Minibinder replacements against an NADPH-dependent FMN reductase-like protein

The target is a bacterial NADPH-dependent FMN reductase-like domain-containing protein.

Target sequence: MQKIEILIGSPRKRGNTFSLAEMLIQNLDKEKTISDTTYLYDFEIKPCNDCRACKKGKMECVIDDDMKEICQRLENSDIIIIGTPIYWFGPSAKTKLMLDRFRPYFANKKLAGKMASLLLPSGTGKPDCDLTIEMFKRSFEALGIKYIGAVTAKAFDIGEAGKDKNAIASIVELSAQIN

Starting binder sequence: SLLESIESGKVSPEEKEILKEMFKEVQKIRDIFFKYKSFLSKKEAFEIQKEILEISIFLLNNIN

In silico complex, binder last:
């Protein structure tokens, strides 16, 4: 049973990031997969303060906030799906806060060997996403996480991602790597 | 008509129940597809899976 953790970095619960996640979930084989969805804007994620405490002892972050629950969900998963709208060619601020807090995983390697993918709605689609994709690809490589592709969608207003035929095809391709 | 209600954005509670029942049937088809997809070529499986997903998302968008 493949465990999939889906992280939604949109401030809107039912926006296009959620729509892409819903499309993926609808295309998963329920006999082989189980998914969990985490809405990052529901969690308190303080910025990394560069204290370097995660290089010692248990190699865990010492900040006592909701990132602990997110870390537990990530560590219990086989596949990590990060969905975020594209804001100024990057991920949402909340998604970037989470990514910055992955620093302990460089030392402890607890996410190494997992697979990861991205769900990226944006105003103009794929051209807006290249910097964000590169950011995550390099981050995954540093953490030993296998990048298995991204789904991009041209989607500004709510509901537009579900009408993007190329996004639908990309979801099917992604799910084939998971199922 | 149901299509007219969908196009206008004025789907009634009764029409939503019909869409929910249709969605349940599409999910059964999806589950059958996954059970037997090993008998299909990669191209056949991709095309069928894409069609099932398109229908599923169309229905969900008009239920929620």
């Amino acid at each position: 049973m493949q465990k999939i953790e889906i992280l939604i970095g949109s401030p809107r619960k039912r926006g296009n990031t959620f729509s892409l996640a819903e499309m993926l979930i609808q295309n998963l084989d329920k006999e082989k997969t189980i998914s969990d969805t985490t809405y990052l804007y529901d969690f308190e994620i303080k910025p990394c303060n560069d204290c370097r405490a995660c290089k010692k002892g248990k190699m865990e972050c010492v900040i006592d906030d909701d990132m602990k629950e997110i870390c537990q969900r990530l560590e219990n998963s086989d596949i990590i799906i990060i969905g975020t709208p594209i804001y100024w060619f990057g991920p949402s601020a909340k998604t970037k806060l989470m990514l910055d807090r992955f620093r302990p995983y460089f030392a402890n390697k607890k996410l190494a060997g997992k697979m990861a993918s991205l769900l990226l709605p944006s105003g103009t689609g794929k051209p807006d996403c290249d910097l964000t994709i590169e950011m995550f690809k390099r981050s995954f490589e540093a953490l030993g996480i296998k990048y298995i592709g991204a789904v991009t969608a041209k989607a500004f207003d709510i509901g537009e991602a579900g009408k993007d035929k190329n996004a639908i095809a990309s979801i099917v391709e992604l799910s084939a790597q998971i199922n | 008509s149901l299509l007219e209600s969908i196009e206008s954005g004025k789907v009634s509670p009764e029409e939503k129940e019909i869409l929910k029942e249709m969605f349940k049937e599409v999910q059964k088809i999806r589950d059958i597809f996954f059970k037997y997809k090993s008998f299909l070529s990669k191209k056949e499986a991709f095309e069928i899976q894409k069609e099932i997903l398109e229908i599923s998302i169309f229905l969900l968008n008009n239920i929620n």

All structures and effects on binding described here are computed predictions, not measurements.

The first mutant makes Q27R, K50A, I57T and L60R in the starting binder, which is the template until a mutant improves on it. Binder Q27 grazes target Q26, while K50 rests on target A169, I57 on M23, and L60 on E22 and Q26. In this variant, the binder's predicted hold on the target is weaker. No reliable pose emerges. Shortening K50 and making I57 and L60 polar may cost nonpolar contact, but the effects cannot be separated.

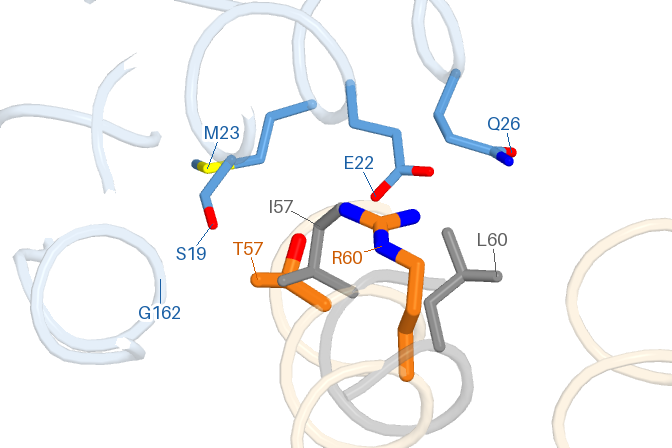
Binder L60R and I57T near target E22, M23 and Q26, with old side chains gray, new ones orange and target residues blue. These views use one predicted model apiece and draw its polar contacts as dashes; the description keeps to bonds found in a majority of the models.

The next mutant combines Q27L, K50A and I57Y, at binder positions that touch target Q26, A169 and M23, respectively. Against the target, this form is predicted to perform far worse than the template. Its placement is uncertain. Tyrosine may be too bulky beside target M23, though either other replacement could be responsible.

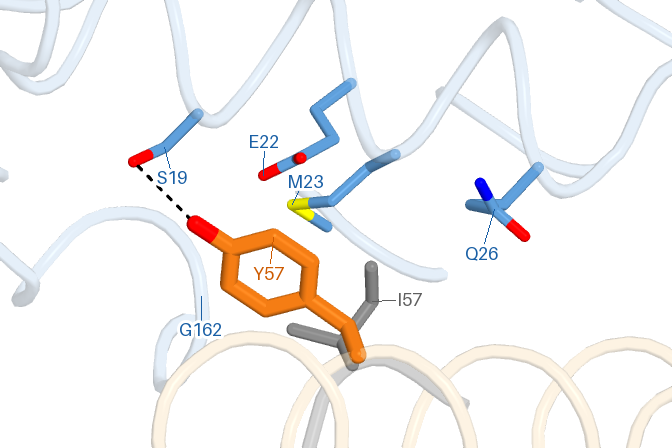
Binder I57Y with target S19, E22, M23, Q26 and G162.

R30K, F34Y, F46Y and L60A come together. Binder R30 hydrogen-bonds to target Q26, including its backbone, and lies near the like-charged target K30. F34 covers target N27, L28 and D29, F46 covers A169, V172 and E173, and L60 meets E22 and Q26. Relative to the template, the set makes a far poorer predicted binder, with no dependable pose. Three of the swaps look conservative, but lysine lacks arginine's spread of hydrogen-bond donors, and each tyrosine adds a hydroxyl to accommodate. Together with the trimmed leucine, that may disturb too much of the interface.

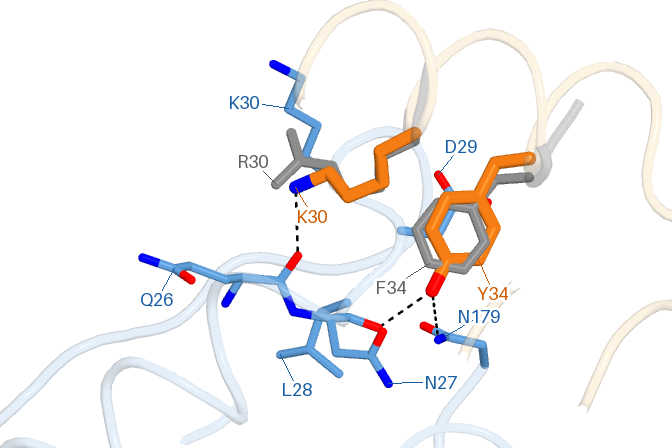
Binder F34Y and R30K beside target Q26, N27, L28, D29 and K30.

Another mutant carries Y36N, Q49S, K50Y and I57V. Binder Y36 has no lasting target contact, while Q49 lies against target V172, K50 against A169 and I57 against M23. After these replacements, the binder is predicted to bind more tightly, and all four enter the template. S49 hydrogen-bonds to target N27, Y50 spans I168 and A169, and V57 meets G162 as well as M23. N36 makes no steady contact, and binder K37 now sits near the like-charged target K32. The new hydrogen bond and a ring over nonpolar side chains plausibly help, although no replacement can be credited alone.

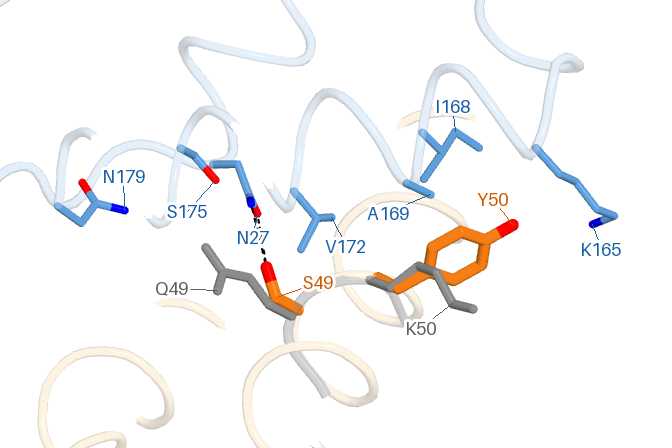
Binder K50Y and Q49S with target N27, I168, A169 and V172.

F34R replaces the binder ring that covers target N27, L28 and D29. In the F34R variant, the binder's modelled hold on the target is far weaker. Arginine hydrogen-bonds to the backbone of target Q26, N27 and L28 and still touches D29, but binder S49 loses its bond to target N27 and binder K37 moves away from target K32. The new bonds apparently do not make up for the flat, nonpolar cover that phenylalanine gives the site.

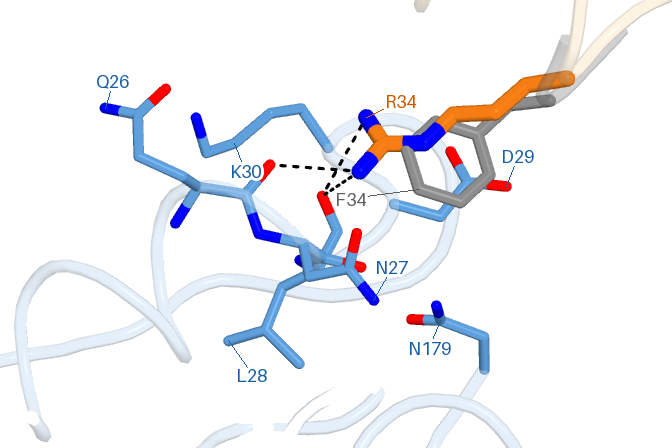
Binder F34R against target Q26, N27, L28 and D29.

F23T, F46V and L53V each shrink a binder side chain. F23 touches target Q26, F46 covers A169, V172 and E173, and L53 sits among M23, N27, I168 and I171. Against the target, this form is expected to perform far worse than the template. No trustworthy pose is found. Threonine and valine reach less far and, being branched next to the backbone, suit helices less well, so both packing and fold may suffer.

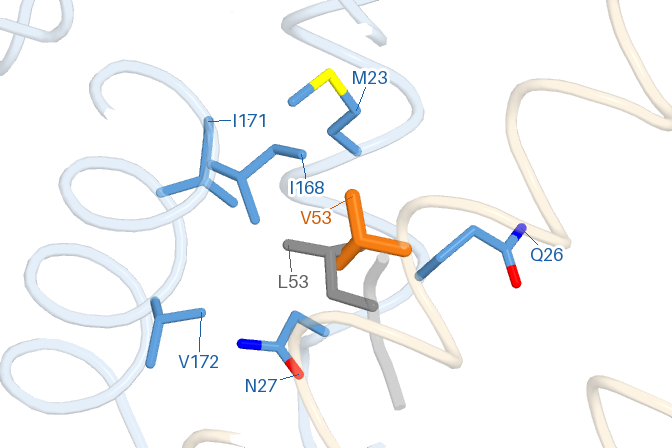
Binder L53V among target M23, Q26, N27, I168, I171 and V172.

F23L alone changes the binder ring that rests on target Q26. Relative to the template, F23L yields a better predicted binder, and it is carried forward. Leucine only brushes target Q26, while binder K35 gains a salt bridge with target E31 and binder L53 reaches target V172. The benefit seems indirect: a smaller side chain that still favors a helix may let the binder settle better elsewhere.

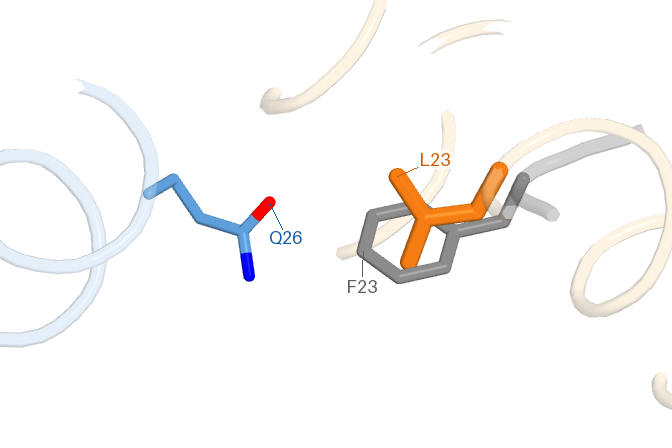
Binder F23L beside target Q26.

R30M, Y50F and N64K are made together. Binder R30 lies against target Q26 and hydrogen-bonds to its backbone, Y50 covers target I168, A169 and V172, and N64 just reaches target R14. After these replacements, the binder is expected to bind much more loosely. The pose is unresolved. Methionine cannot donate arginine's hydrogen bond, phenylalanine lacks tyrosine's hydroxyl, and lysine may repel target R14, so each is a possible cause.

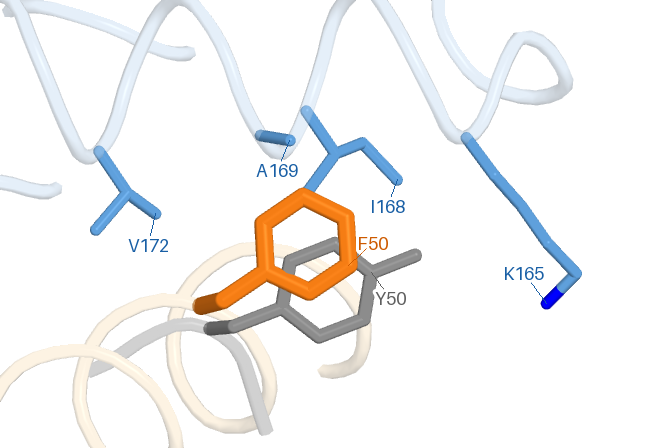
Binder Y50F, laid onto the template's pose, with target K165, I168, A169 and V172.

Q27I replaces a binder glutamine that, in the current template, hydrogen-bonds to target Q26. In the Q27I variant, the binder's predicted hold on the target is weaker. Isoleucine makes only glancing contact with target Q26. The likely cost is the hydrogen bond, which a hydrocarbon side chain cannot supply.

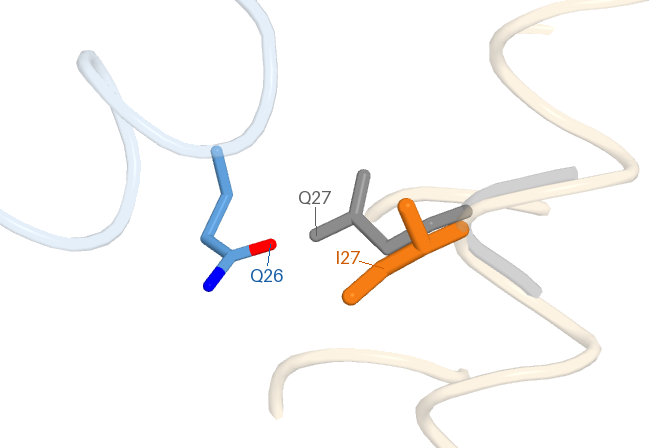
Binder Q27I beside target Q26.

The next mutant combines V11P, Q27N and F39K. Binder Q27 hydrogen-bonds to target Q26, whereas V11, in a loop, and F39, in the second helix, have no persistent target contact. Against the target, this form is predicted to perform better than the template, and it becomes the new one. Binder N27 keeps the hydrogen bond, S56 now touches and hydrogen-bonds to target Q26, and L53 also meets that residue. The shorter amide may let the binder close around target Q26. P11 and K39 remain without steady contacts but could help through the fold, so the credit is uncertain.

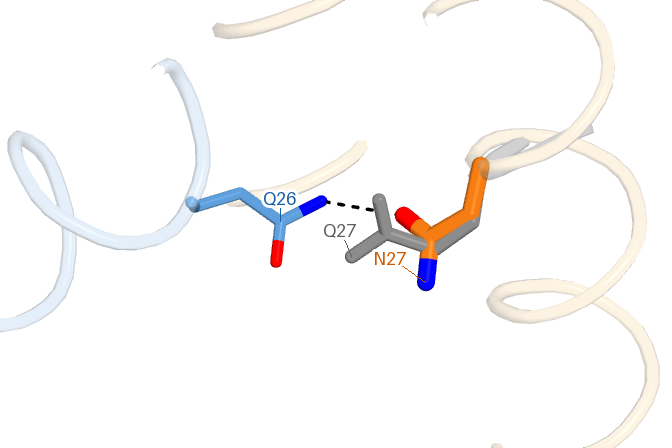
Binder Q27N beside target Q26.

S56H changes the binder serine that touches and hydrogen-bonds to target Q26. Relative to the template, S56H gives a far poorer predicted binder. Histidine keeps both interactions, but binder N27 loses its bond to target Q26, and binder L53 loses contact with target Q26 and V172. The ring probably crowds a spot that fits serine, preserving its own contacts at its neighbors' expense.

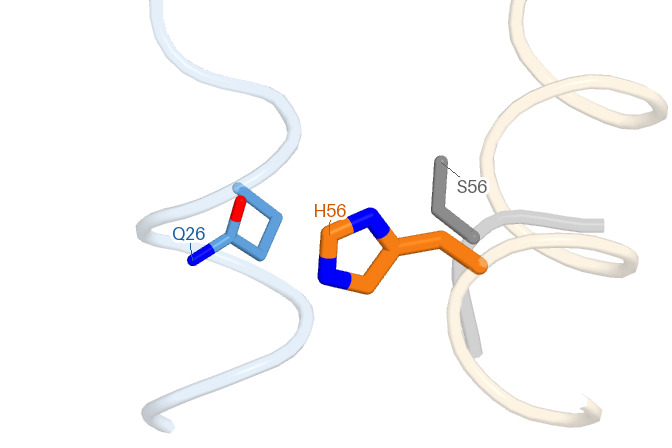
Binder S56H beside target Q26.

R30N, K35E, K37G and V57A form one mutant. Binder R30 hydrogen-bonds to the backbone of target Q26, and K35 pairs with target E31. R30 and K37 lie near the positive target K30 and K32, respectively, and V57 touches target M23 and G162. After these replacements, the binder is predicted to bind far more loosely, and no firm pose emerges. Any relief from removing like charges seems outweighed: asparagine may fall short of the backbone, glutamate would repel target E31, glycine weakens helices, and alanine offers less packing.

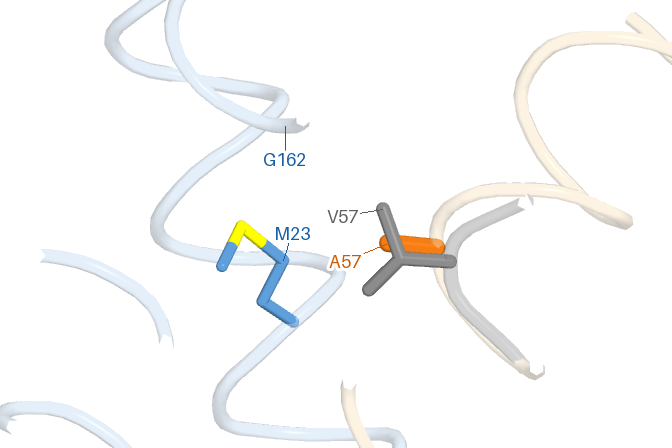
Binder V57A, laid onto the template's pose, with target M23 and G162.

N27S, F46R, L53T and E54P are applied together. Binder N27 hydrogen-bonds to target Q26, and F46 covers target A169, V172 and E173. L53 sits among target Q26, N27, I168, I171 and V172, while E54 forms a salt bridge with target K165 and touches I168. In this variant, the binder's computed hold on the target is far weaker. Its position cannot be assigned reliably. Polar groups on a largely nonpolar patch and a proline within the third helix, in place of the salt bridge, are all plausible causes.

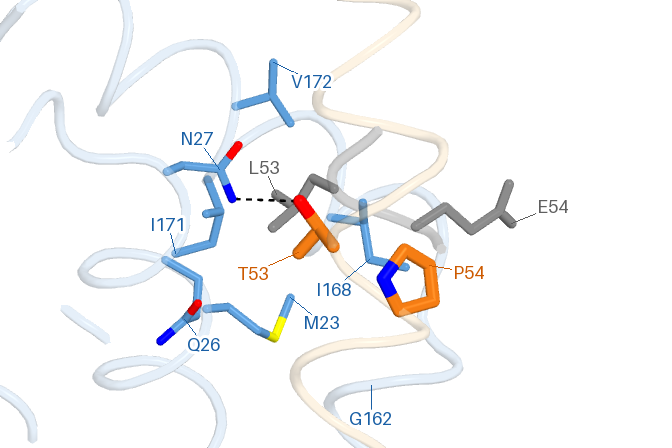
Binder L53T and E54P near target Q26, N27, I168, I171 and V172.

Y50W enlarges the binder ring lying on target I168 and A169. Against the target, the Y50W form is predicted to perform far worse than the template. Tryptophan keeps those contacts and adds target V172, and binder E54 packs against target K165, but binder S56 loses its hydrogen bond to target Q26. The larger ring may shift the helix, though the contacts do not fully explain so large a drop.

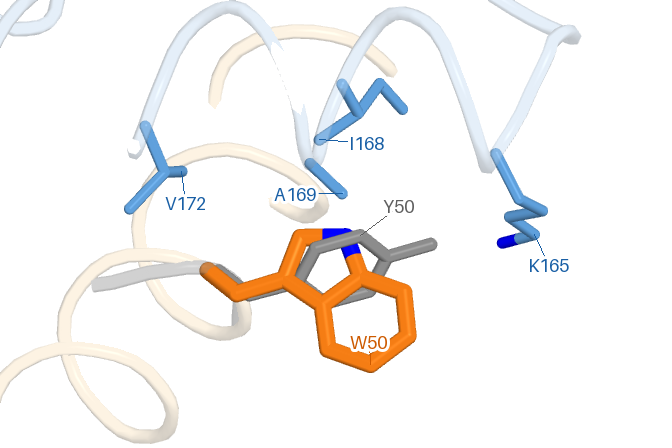
Binder Y50W with target K165, I168, A169 and V172.

Y50E, L53I, V57A and N64E make up another mutant. Binder Y50 covers target I168 and A169, L53 contacts Q26, N27, I168, I171 and V172, V57 touches M23 and G162, and N64 hydrogen-bonds to E22. Relative to the template, the set makes a far poorer predicted binder, without a reliable pose. Glutamates facing a nonpolar patch and the acidic target E22 may both be costly, as may the altered shapes at binder positions 53 and 57.

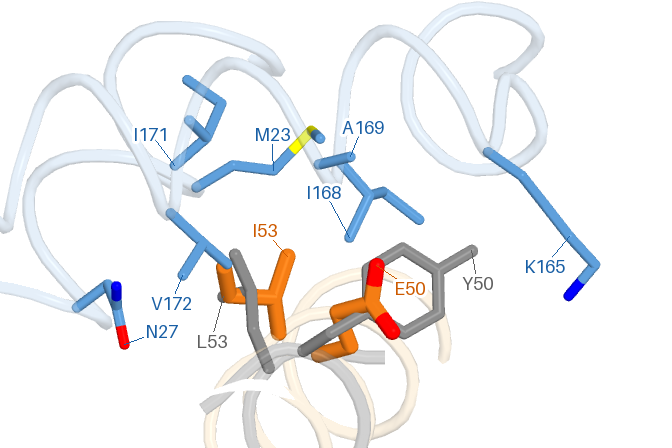
Binder L53I and Y50E near target M23, N27, I168, A169, I171 and V172.

The best design overall carries V11P, F23L, Q27N, Y36N, F39K, Q49S, K50Y and I57V. It is predicted to bind far better than the starting binder, with a confidently modelled interface.

Final binder sequence: SLLESIESGKPSPEEKEILKEMLKEVNKIRDIFFKNKSKLSKKEAFEISYEILEISVFLLNNIN

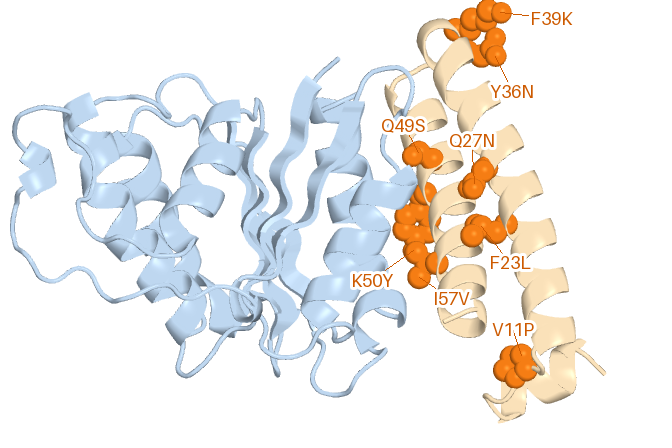
The final complex, with the target pale blue, the binder pale orange and side chains that differ from the start as orange spheres.

The predictions favor a binder whose third helix lays F46, Y50, L53 and V57 across the nonpolar surface of target M23, I168, A169, I171 and V172, with L60 against target E22 and Q26. They favor hydrogen-bonding side chains around target Q26: an amide at binder position 27, arginine at 30 and a small serine at 56. Nearby, binder F34 covers target N27, L28 and D29, and leucine is preferred to phenylalanine at binder position 23. Further polar contacts join binder S49 to target N27, K35 to E31, E54 to K165 and N64 to E22.

The clearest things to avoid, each tested alone, are arginine at binder position 34, tryptophan at 50, histidine at 56 and, less severely, isoleucine at 27. Replacing binder R30, F46, L53 or L60 is also disfavored, though only in combined mutants. Throughout, the predictions favor side chains that fit without displacing their neighbors, even over ones that make more contacts themselves.